User: The target is the growth inhibitor PemK from Bacteroidota, possibly just one domain of it. The site mixes greasy side chains and an exposed phenylalanine with arginines and lysine. How does an antibody Fv cover the nonpolar parts while accommodating those charges?

Target: MRGKIVLVPFPFEDFSTRKVRPALCLSEPIGKFEHVIVAFISSKISDQLEETELELNPMDNLWQKTGLITKSILKLHKMVALPKNLILRELGMFPQDKKHELDHKIKEIFGLK

Starting Fv: VH: EVQLQQSGPELVQPGASVKISCKTSGYTFTDNIMHWVKQSHGKSLEWIGGIEPSNGETSYKQSFKDKATLTVDKSSSTAYMELNSLTSEDSAVYYCATERWDYWGQGTLVTVSA VL: DILLTQSPAILSVSPGERVSFSCRASQSVDYDFHWFQQRINGSPRLLIEYIPFRKSGIPSRFSGSGSGTDFTLTINSVESEDIADYYCQQTNGIPLTFGSGTKLEIK

This is the structural model for those sequences.
Amino acid sequence: MRGKIVLVPFPFEDFSTRKVRPALCLSEPIGKFEHVIVAFISSKISDQLEETELELNPMDNLWQKTGLITKSILKLHKMVALPKNLILRELGMFPQDKKHELDHKIKEIFGLK
Amino acid sequence: EVQLQQSGPELVQPGASVKISCKTSGYTFTDNIMHWVKQSHGKSLEWIGGIEPSNGETSYKQSFKDKATLTVDKSSSTAYMELNSLTSEDSAVYYCATERWDYWGQGTLVTVSA
Amino acid sequence: DILLTQSPAILSVSPGERVSFSCRASQSVDYDFHWFQQRINGSPRLLIEYIPFRKSGIPSRFSGSGSGTDFTLTINSVESEDIADYYCQQTNGIPLTFGSGTKLEIK
Repeated sequence: MRGKIVLVPFPFEDFSTRKVRPALCLSEPIGKFEHVIVAFISSKISDQLEETELELNPMDNLWQKTGLITKSILKLHKMVALPKNLILRELGMFPQDKKHELDHKIKEIFGLK
Repeated sequence: EVQLQQSGPELVQPGASVKISCKTSGYTFTDNIMHWVKQSHGKSLEWIGGIEPSNGETSYKQSFKDKATLTVDKSSSTAYMELNSLTSEDSAVYYCATERWDYWGQGTLVTVSA
Repeated sequence: DILLTQSPAILSVSPGERVSFSCRASQSVDYDFHWFQQRINGSPRLLIEYIPFRKSGIPSRFSGSGSGTDFTLTINSVESEDIADYYCQQTNGIPLTFGSGTKLEIK
């Protein structure tokens, strides 16, 4: 699961819409109920990226394997744990070439060295 | 296998009410929103509303708030839609459908006689 | 309400031809866009669930494309069993809405 980009339910809207959003899996399944930690990916483009954000552009060769359909922002500060069985489908993978930048941003969020 | 079995056709008088059932099997009823859809003859599909079976919460298209009432019976895994104060404009086929829209009932024809 | 405008109302094609159905949303709907087939006397059948993904069990001749507000369903080689009405749907906002449909006829 770790490194996969997936479609997940967006749980904080009106229950009847059942919107979906892409998310990056940050962990393997954890515990009896197989929870996966994910960070949400948004299609809303802002003028300035936060330190906890990373732009993903599927038109760029680097990001094509993500399976995203439009330019998006990975929001590492918007993490949730959700049961693996709520994942609707896999879109693609986070590029290995950006793994070090991803890991650095995660360490900064949690104050790790 | 997932099945949604709707009640049979209804021929009713103007001003009456009708209650359509949608009996489900093959999946966990309480984990899945049930949608209701209207299709008038020769016309497009129109979402009426949805109900969350676990807690009975409903969401309606505004035009149906005073027309339709959605309920569930968890013990029988059955969803219901009641249509009140029927007019000829309510004559249609009505469908139930699962949360992800991948399973639909066979439709229930409601005919409001003049 | 999010309006879905389908065009044209009727498509008439020969067997084996490629056909495309157009649907335009009045605002962006992200991935929350779907396509359905409805054969005569049948219930709607989900073809594309959360654009562009084809539902499991749907023949590979069907494909969905588009993003934002402009969406297309394509059948790359029409078969006689594809005679039906086709509807788009959005689930991004309440009320959930469908397009007016496009009827596919075989010449």

Expert: All structures and binding effects here are computed predictions, with no experimental measurements behind them. Numbering is sequential along each chain; binder residues carry VH or VL, and unlabelled residues are the target's.

At the start, VH gathers around helical F15 and S16 and reaches R18. VL covers the strand residues L7, V20, P22, L88, R89 and L91, plus I69 in a loop. Each mutant is built on the best design so far and compared with it.

User: What does VH I33V+R100H do? VH I33 rests on F15, and VH R100 sits near the like charge of R89.

Expert: Predicted binding is essentially unchanged, so the starting design stays. Valine still meets F15, and histidine grazes R18. Removing the apparent repulsion brings no net gain in this pairing.

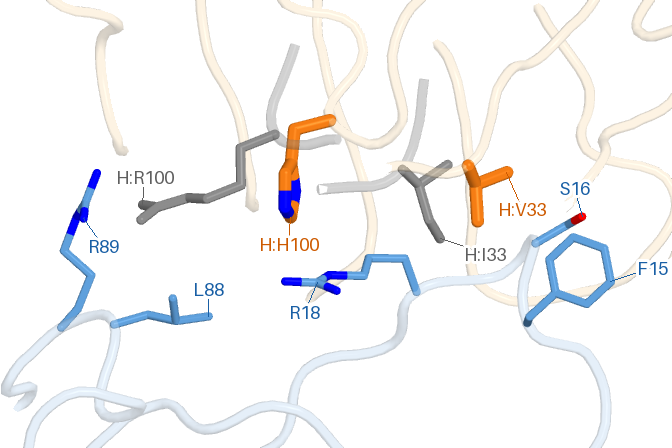
VH I33V+R100H near F15, R18 and R89, with old side chains gray, new ones orange and target residues blue. These views use one predicted model apiece and draw its polar contacts as dashes; the text follows the consensus of the predictions, so the two can differ.

User: And VH E52D+T58R with VL N92H? VH E52 lies against F15, VH T58 brushes it, and VL N92 skims T17, K19 and R21.

Expert: The mutant ranks about the same and is set aside. Both VH positions keep their relationship to F15. Histidine settles against K19 while VL Y50 loses L88, possibly an even trade.

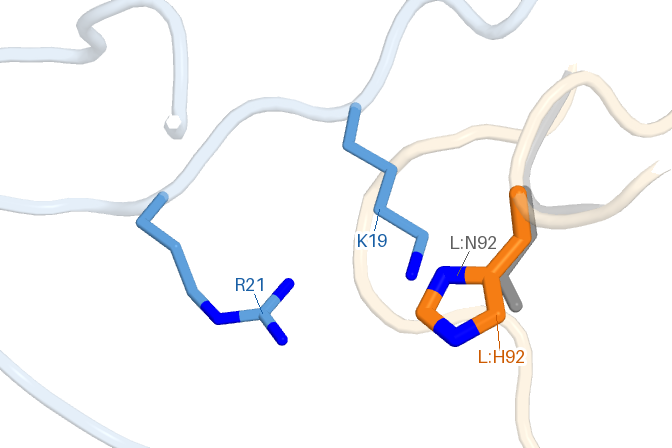
VL N92H beside K19 and R21.

User: What about VL V29M+T91W? VL V29 has no steady contact, and VL T91 only grazes T17 and K19.

Expert: It outperforms the start in silico, and both changes carry forward. Methionine just reaches I69, and tryptophan brushes F15 and R18. The pose shifts: VL Y31 gains L68 and VL E49 packs against R89, while VL D30 lets go of R21 and S43. The larger side chains may help by reseating the Fv, though their shares cannot be separated.

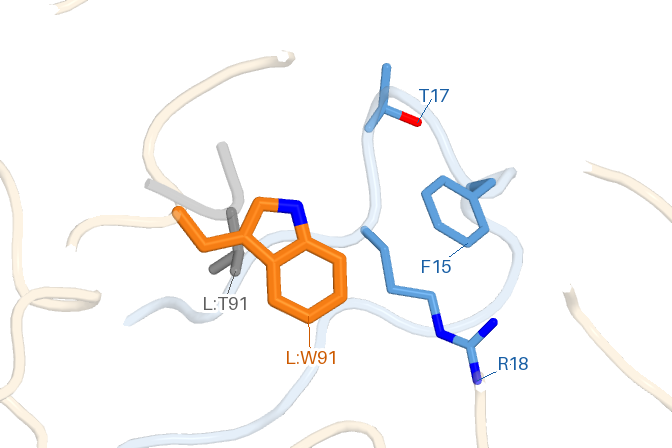
VL T91W with F15, T17 and R18.

User: In that pose, VH E52 forms a salt bridge with R18, and VL D30 with K19. What happens with VH E52Q and VL D30E?

Expert: The ranking hardly moves, and neither is kept. The longer glutamate holds K19 and hydrogen-bonds to S43, while glutamine gives up the bridge to R18. That bridge may be dispensable, or its loss offset.

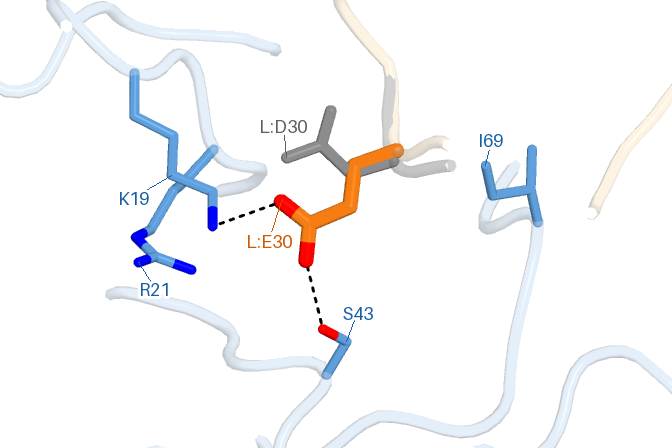
VL D30E among K19, R21, S43 and I69.

User: How about VH D31T+I33L+S59L? VH D31 skims R18, VH I33 contacts F15 and R18, and VH S59 meets F15.

Expert: This is computed to be roughly neutral, so nothing carries forward. VH L33 retains only R18, and the other two make no steady contact. VH E57 no longer sits near the like charge of D14, which might compensate for the lost packing.

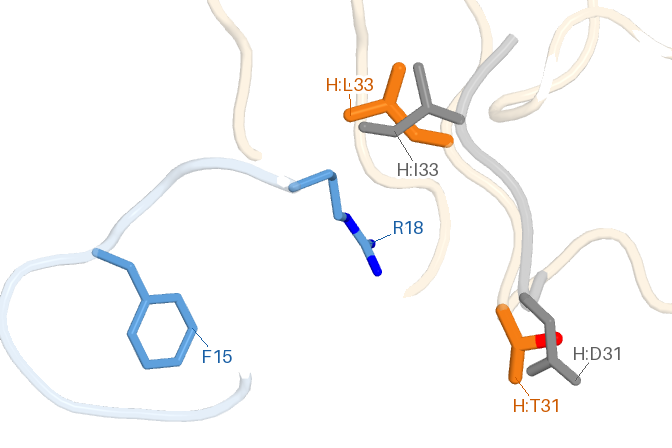
VH D31T+I33L near F15 and R18.

User: VL P52, in CDR-L2, has no steady hold on the target. What does VL P52R do?

Expert: Predicted binding is improved, making this the best design so far. Arginine hydrogen-bonds to the L91 backbone, while VL Y50 gains R89 and VL F53 gains E90. A long donor can apparently reach a backbone that proline cannot, and removing proline may also let the loop settle.

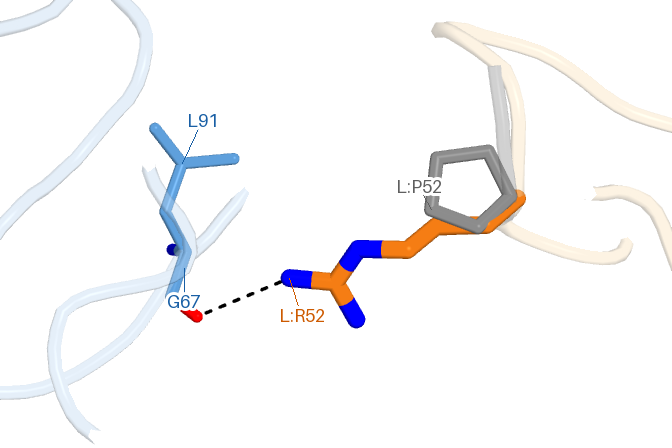
VL P52R with G67 and L91.

User: VL K55 now lies near the positive R89. What comes of VL K55L?

Expert: It ranks level with the best design so far and is not adopted. Leucine only brushes R89, VL Y50 loses that contact, and VH R100 is near R89 again. One repulsion may simply replace another.

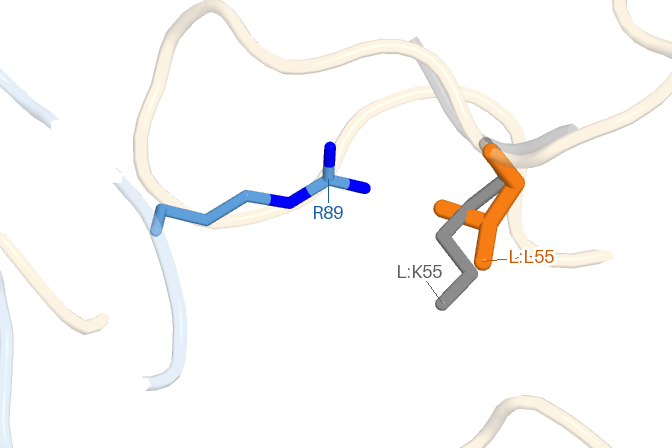
VL K55L beside R89.

User: And VL D30Y+N92P? Here VL D30 grazes I69, and VL N92 grazes K19.

Expert: The pair ranks far worse and is dropped. Tyrosine lies against P22, S43, I69 and T70 and hydrogen-bonds to S72, and proline meets R18 and K19. But VL Y31 loses L68, and VL R54 loses a backbone hydrogen bond to R89. The added bulk or stiffness may disturb the existing fit.

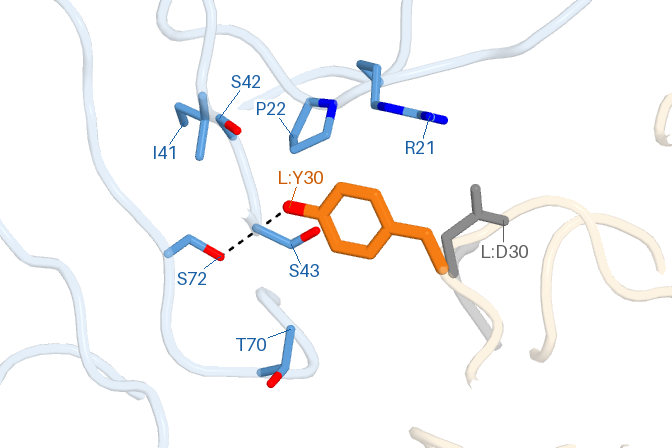
VL D30Y among R21, P22, S43, T70 and S72.

User: What about VH E52Q with VL K55L+N92D? The old residues respectively bridge to R18, sit near R89 and skim K19.

Expert: The combination is computed to be favorable, and all three are kept. Glutamine makes no steady contact, leucine brushes R89, and VL D92 forms a backbone hydrogen bond with K19. VH E57 gains F15, and VH R100 gains L88 despite nearing R89. An acid plausibly suits this basic patch, but VL N92D is not tested alone, and the changes may cooperate.

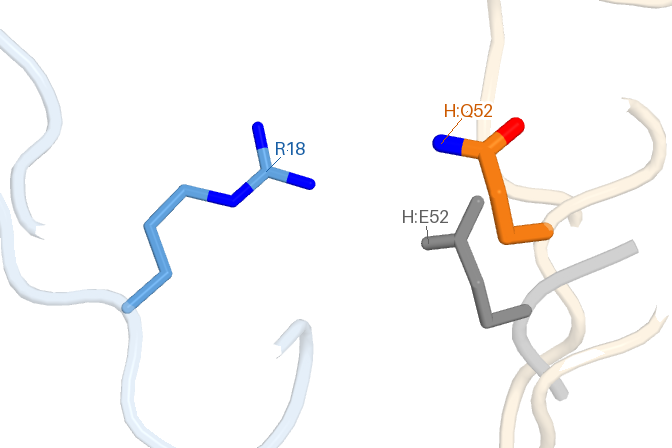
VH E52Q beside R18.

User: VL W91 now rests on F15, while VL G93 has no steady contact. How does VL W91T+G93S fare?

Expert: It underperforms in silico, so tryptophan and glycine stay. Threonine merely grazes T17, serine finds no partner, and VH R100 loses L88. Lost aromatic packing on F15 is a likely cause, although replacing glycine could also constrain the loop.

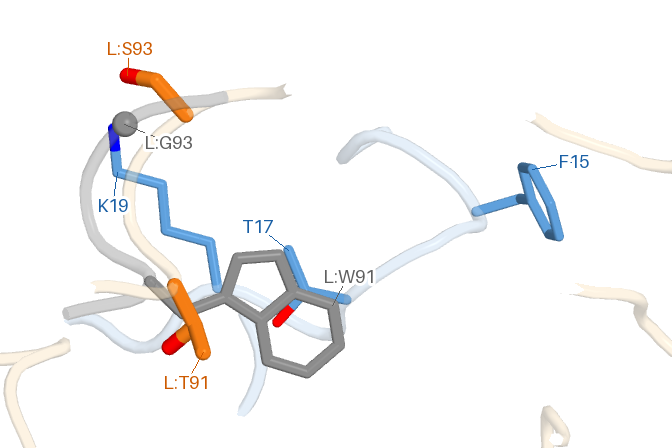
VL W91T+G93S near F15, T17 and K19.

User: What of VH G50M+R100F with VL R52L? VH G50 brushes F15, VH R100 lies on L88 near R89, and VL R52 bonds to the L91 backbone.

Expert: Predicted binding is sharply reduced, and the mutant is discarded. Methionine contacts F15, but VL W91 loses it. Phenylalanine keeps L88, while leucine cannot make the L91 hydrogen bond. Both that loss and crowding around F15 could contribute.

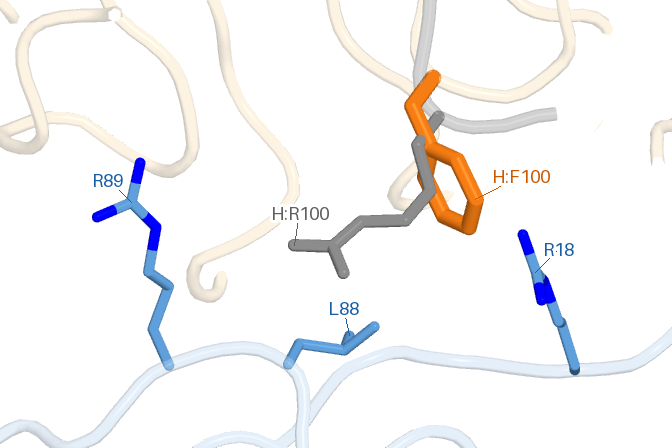
VH R100F near R18, L88 and R89.

User: And VH R100E with VL D30Y? VH R100 has that same L88 contact, and VL D30 now hydrogen-bonds to S43.

Expert: This ranks worse and is not kept. Glutamate forms a salt bridge with R18, and tyrosine covers R21, P22 and S43. These apparently fail to repay the lost L88 packing and S43 hydrogen bond; VH E57 also leaves F15.

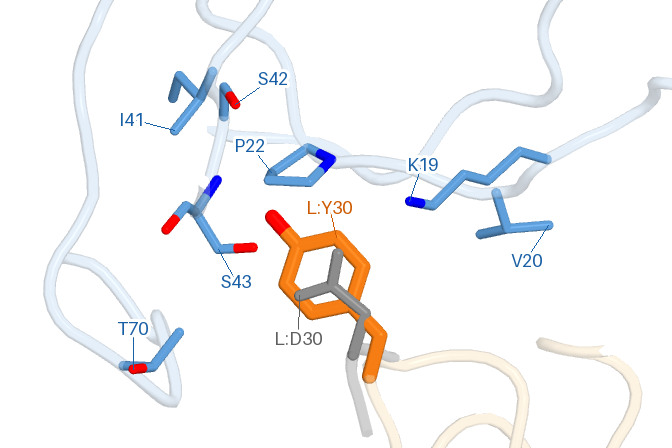
VL D30Y near K19, P22, S43 and T70.

User: With the same L88 and S43 contacts in place, what do VH R100V and VL D30Q give?

Expert: They are computed to be unfavorable together, leaving the best design so far as it is. Valine has no steady contact, glutamine only skims S43 and I69, and VH E57 again loses F15. Reach at VH 100 or the acid at VL 30 may matter.

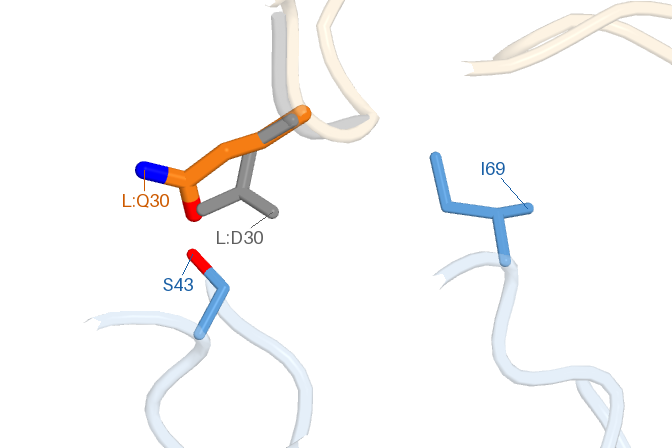
VL D30Q beside S43 and I69.

User: How about VH G50W+S59Y with VL D30A? VH G50 grazes F15, VH S59 contacts it, and VL D30 bonds to S43.

Expert: The mutant underperforms in silico and is rejected. Neither new aromatic holds the target, and both VH I33 and VL W91 lose F15, suggesting that the rings obstruct its niche. Alanine also forfeits the S43 hydrogen bond.

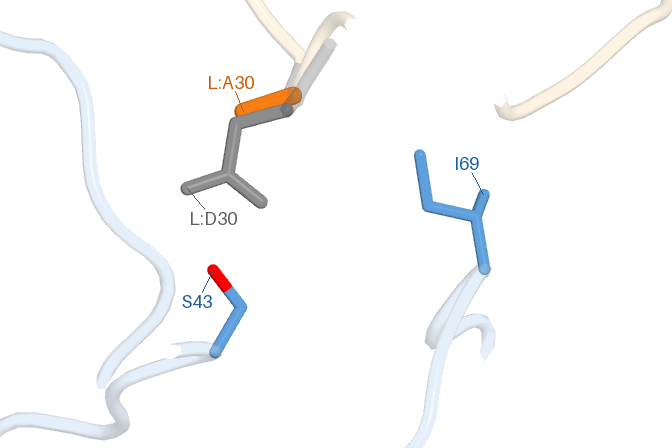
VL D30A with S43 and I69.

User: What happens with VH E57D and VL Y50G? VH E57 touches F15 near the acidic D14, and VL Y50 spans L7, V20, L88 and R89.

Expert: Predicted binding is greatly reduced, so both originals remain. Neither replacement makes steady contact. Stripping the ring off that largely nonpolar strand surface probably costs most, though the shorter acid also misses F15.

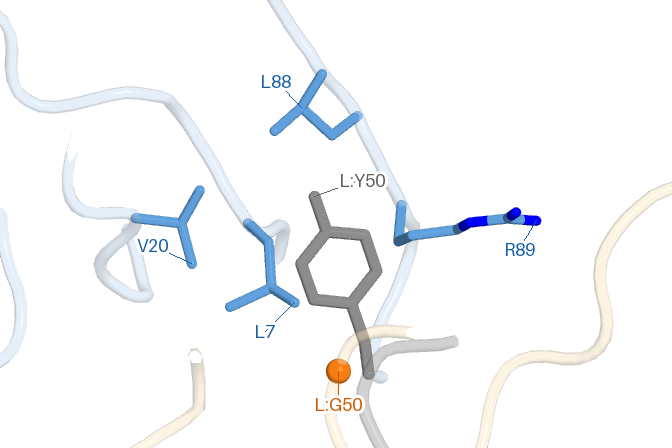
VL Y50G facing L7, V20, L88 and R89.

User: And VL E49M+R52Y+G93P? Framework residue VL E49 packs against R89 and forms a salt bridge with it, VL R52 bonds to L91, and VL G93 has no steady partner.

Expert: It ranks far worse and is dropped. The complex cannot be placed reliably, so new contacts are unknown. Removing two polar anchors while stiffening CDR-L3 could explain it.

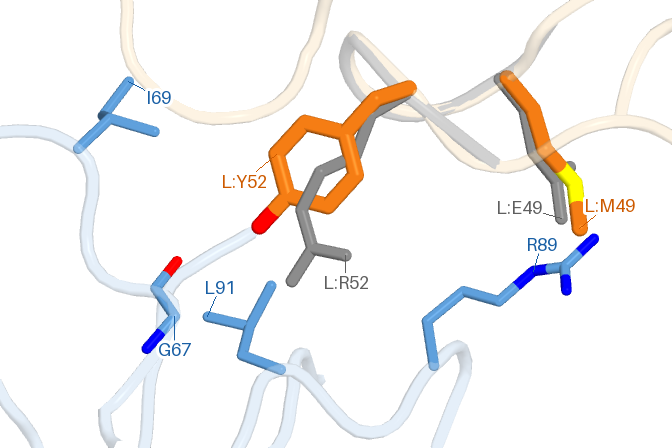
VL E49M+R52Y laid onto the earlier design's pose, near G67, I69, R89 and L91.

User: What about VH I33R+G50Y+R100L? VH I33 rests on F15, VH G50 brushes it, and VH R100 lies on L88.

Expert: This is computed to be strongly unfavorable, and none is retained. Arginine lands near the positive R18, tyrosine finds no steady contact, and leucine only grazes R18. VH E57 and VH S59 lose F15 too. Repulsion and crowding probably combine.

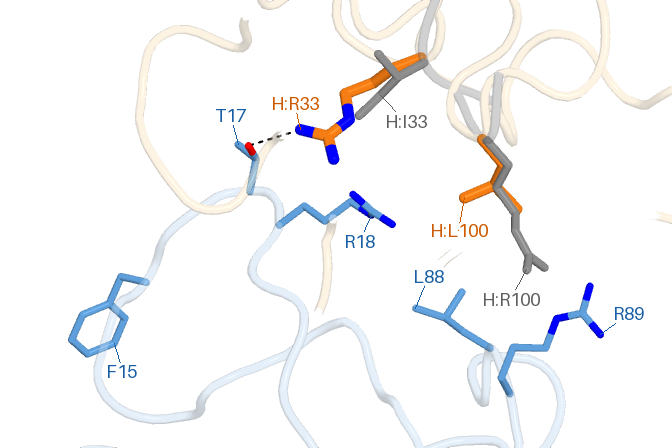
VH I33R+R100L near F15, R18, L88 and R89.

User: How does VH S59L+E99Q with VL R52S fare? The old residues respectively contact F15, bridge to R18 and bond to the L91 backbone.

Expert: Predicted binding is much reduced, and the mutant is left behind. Its pose is too uncertain to read contacts from. VH S59L is tolerated in an earlier combination, so suspicion falls more on the lost acid and arginine.

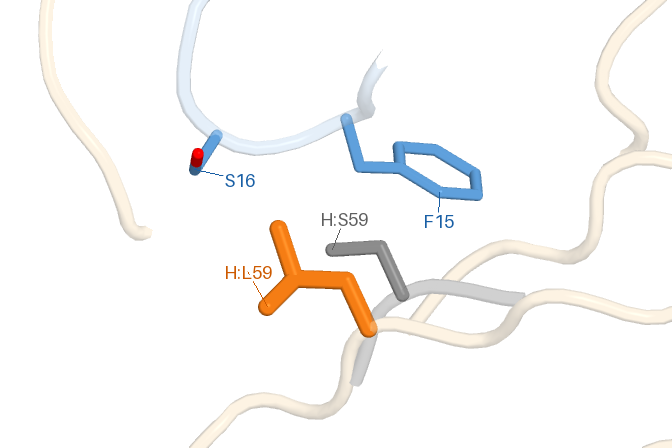
VH S59L laid out near F15 and S16.

User: Which design comes out best, and what does this target want?

Expert: The best carries VH E52Q and VL V29M+P52R+K55L+T91W+N92D. It ranks far better than the start, with a confidently predicted interface.

Final Fv: VH: EVQLQQSGPELVQPGASVKISCKTSGYTFTDNIMHWVKQSHGKSLEWIGGIQPSNGETSYKQSFKDKATLTVDKSSSTAYMELNSLTSEDSAVYYCATERWDYWGQGTLVTVSA VL: DILLTQSPAILSVSPGERVSFSCRASQSMDYDFHWFQQRINGSPRLLIEYIRFRLSGIPSRFSGSGSGTDFTLTINSVESEDIADYYCQQWDGIPLTFGSGTKLEIK

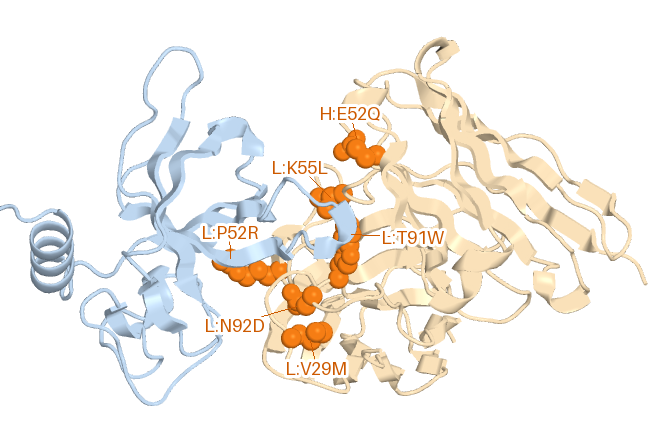
The final complex, with the target pale blue, the binder pale orange and side chains that differ from the start as orange spheres.

The predictions favor aromatic cover on the nonpolar surface: VL Y50 over L7, V20 and L88, VL Y31 over P22 and I69, VL F53 on R89 and L91, and VL W91 on F15. Around F15, they favor VH I33, VH E57 and VH S59, with room left by VH G50.

They also favor a long hydrogen-bond donor at VL 52 for the L91 backbone, the only gain traced to a single change. Acids fit at VH 99 for R18, VL 49 for R89, VL 30 near S43 and VL 92 near K19. VH R100 reaches L88, and no mutant replacing it ranks better, despite the nearby R89.

They disfavor bulk at VH 50, tyrosine at VL 30, a positive charge at VH 33, and removal of the VL Y50 ring or VL R52, though these lessons all come from combined changes. Extra contacts count for little in these predictions when they displace an existing fit.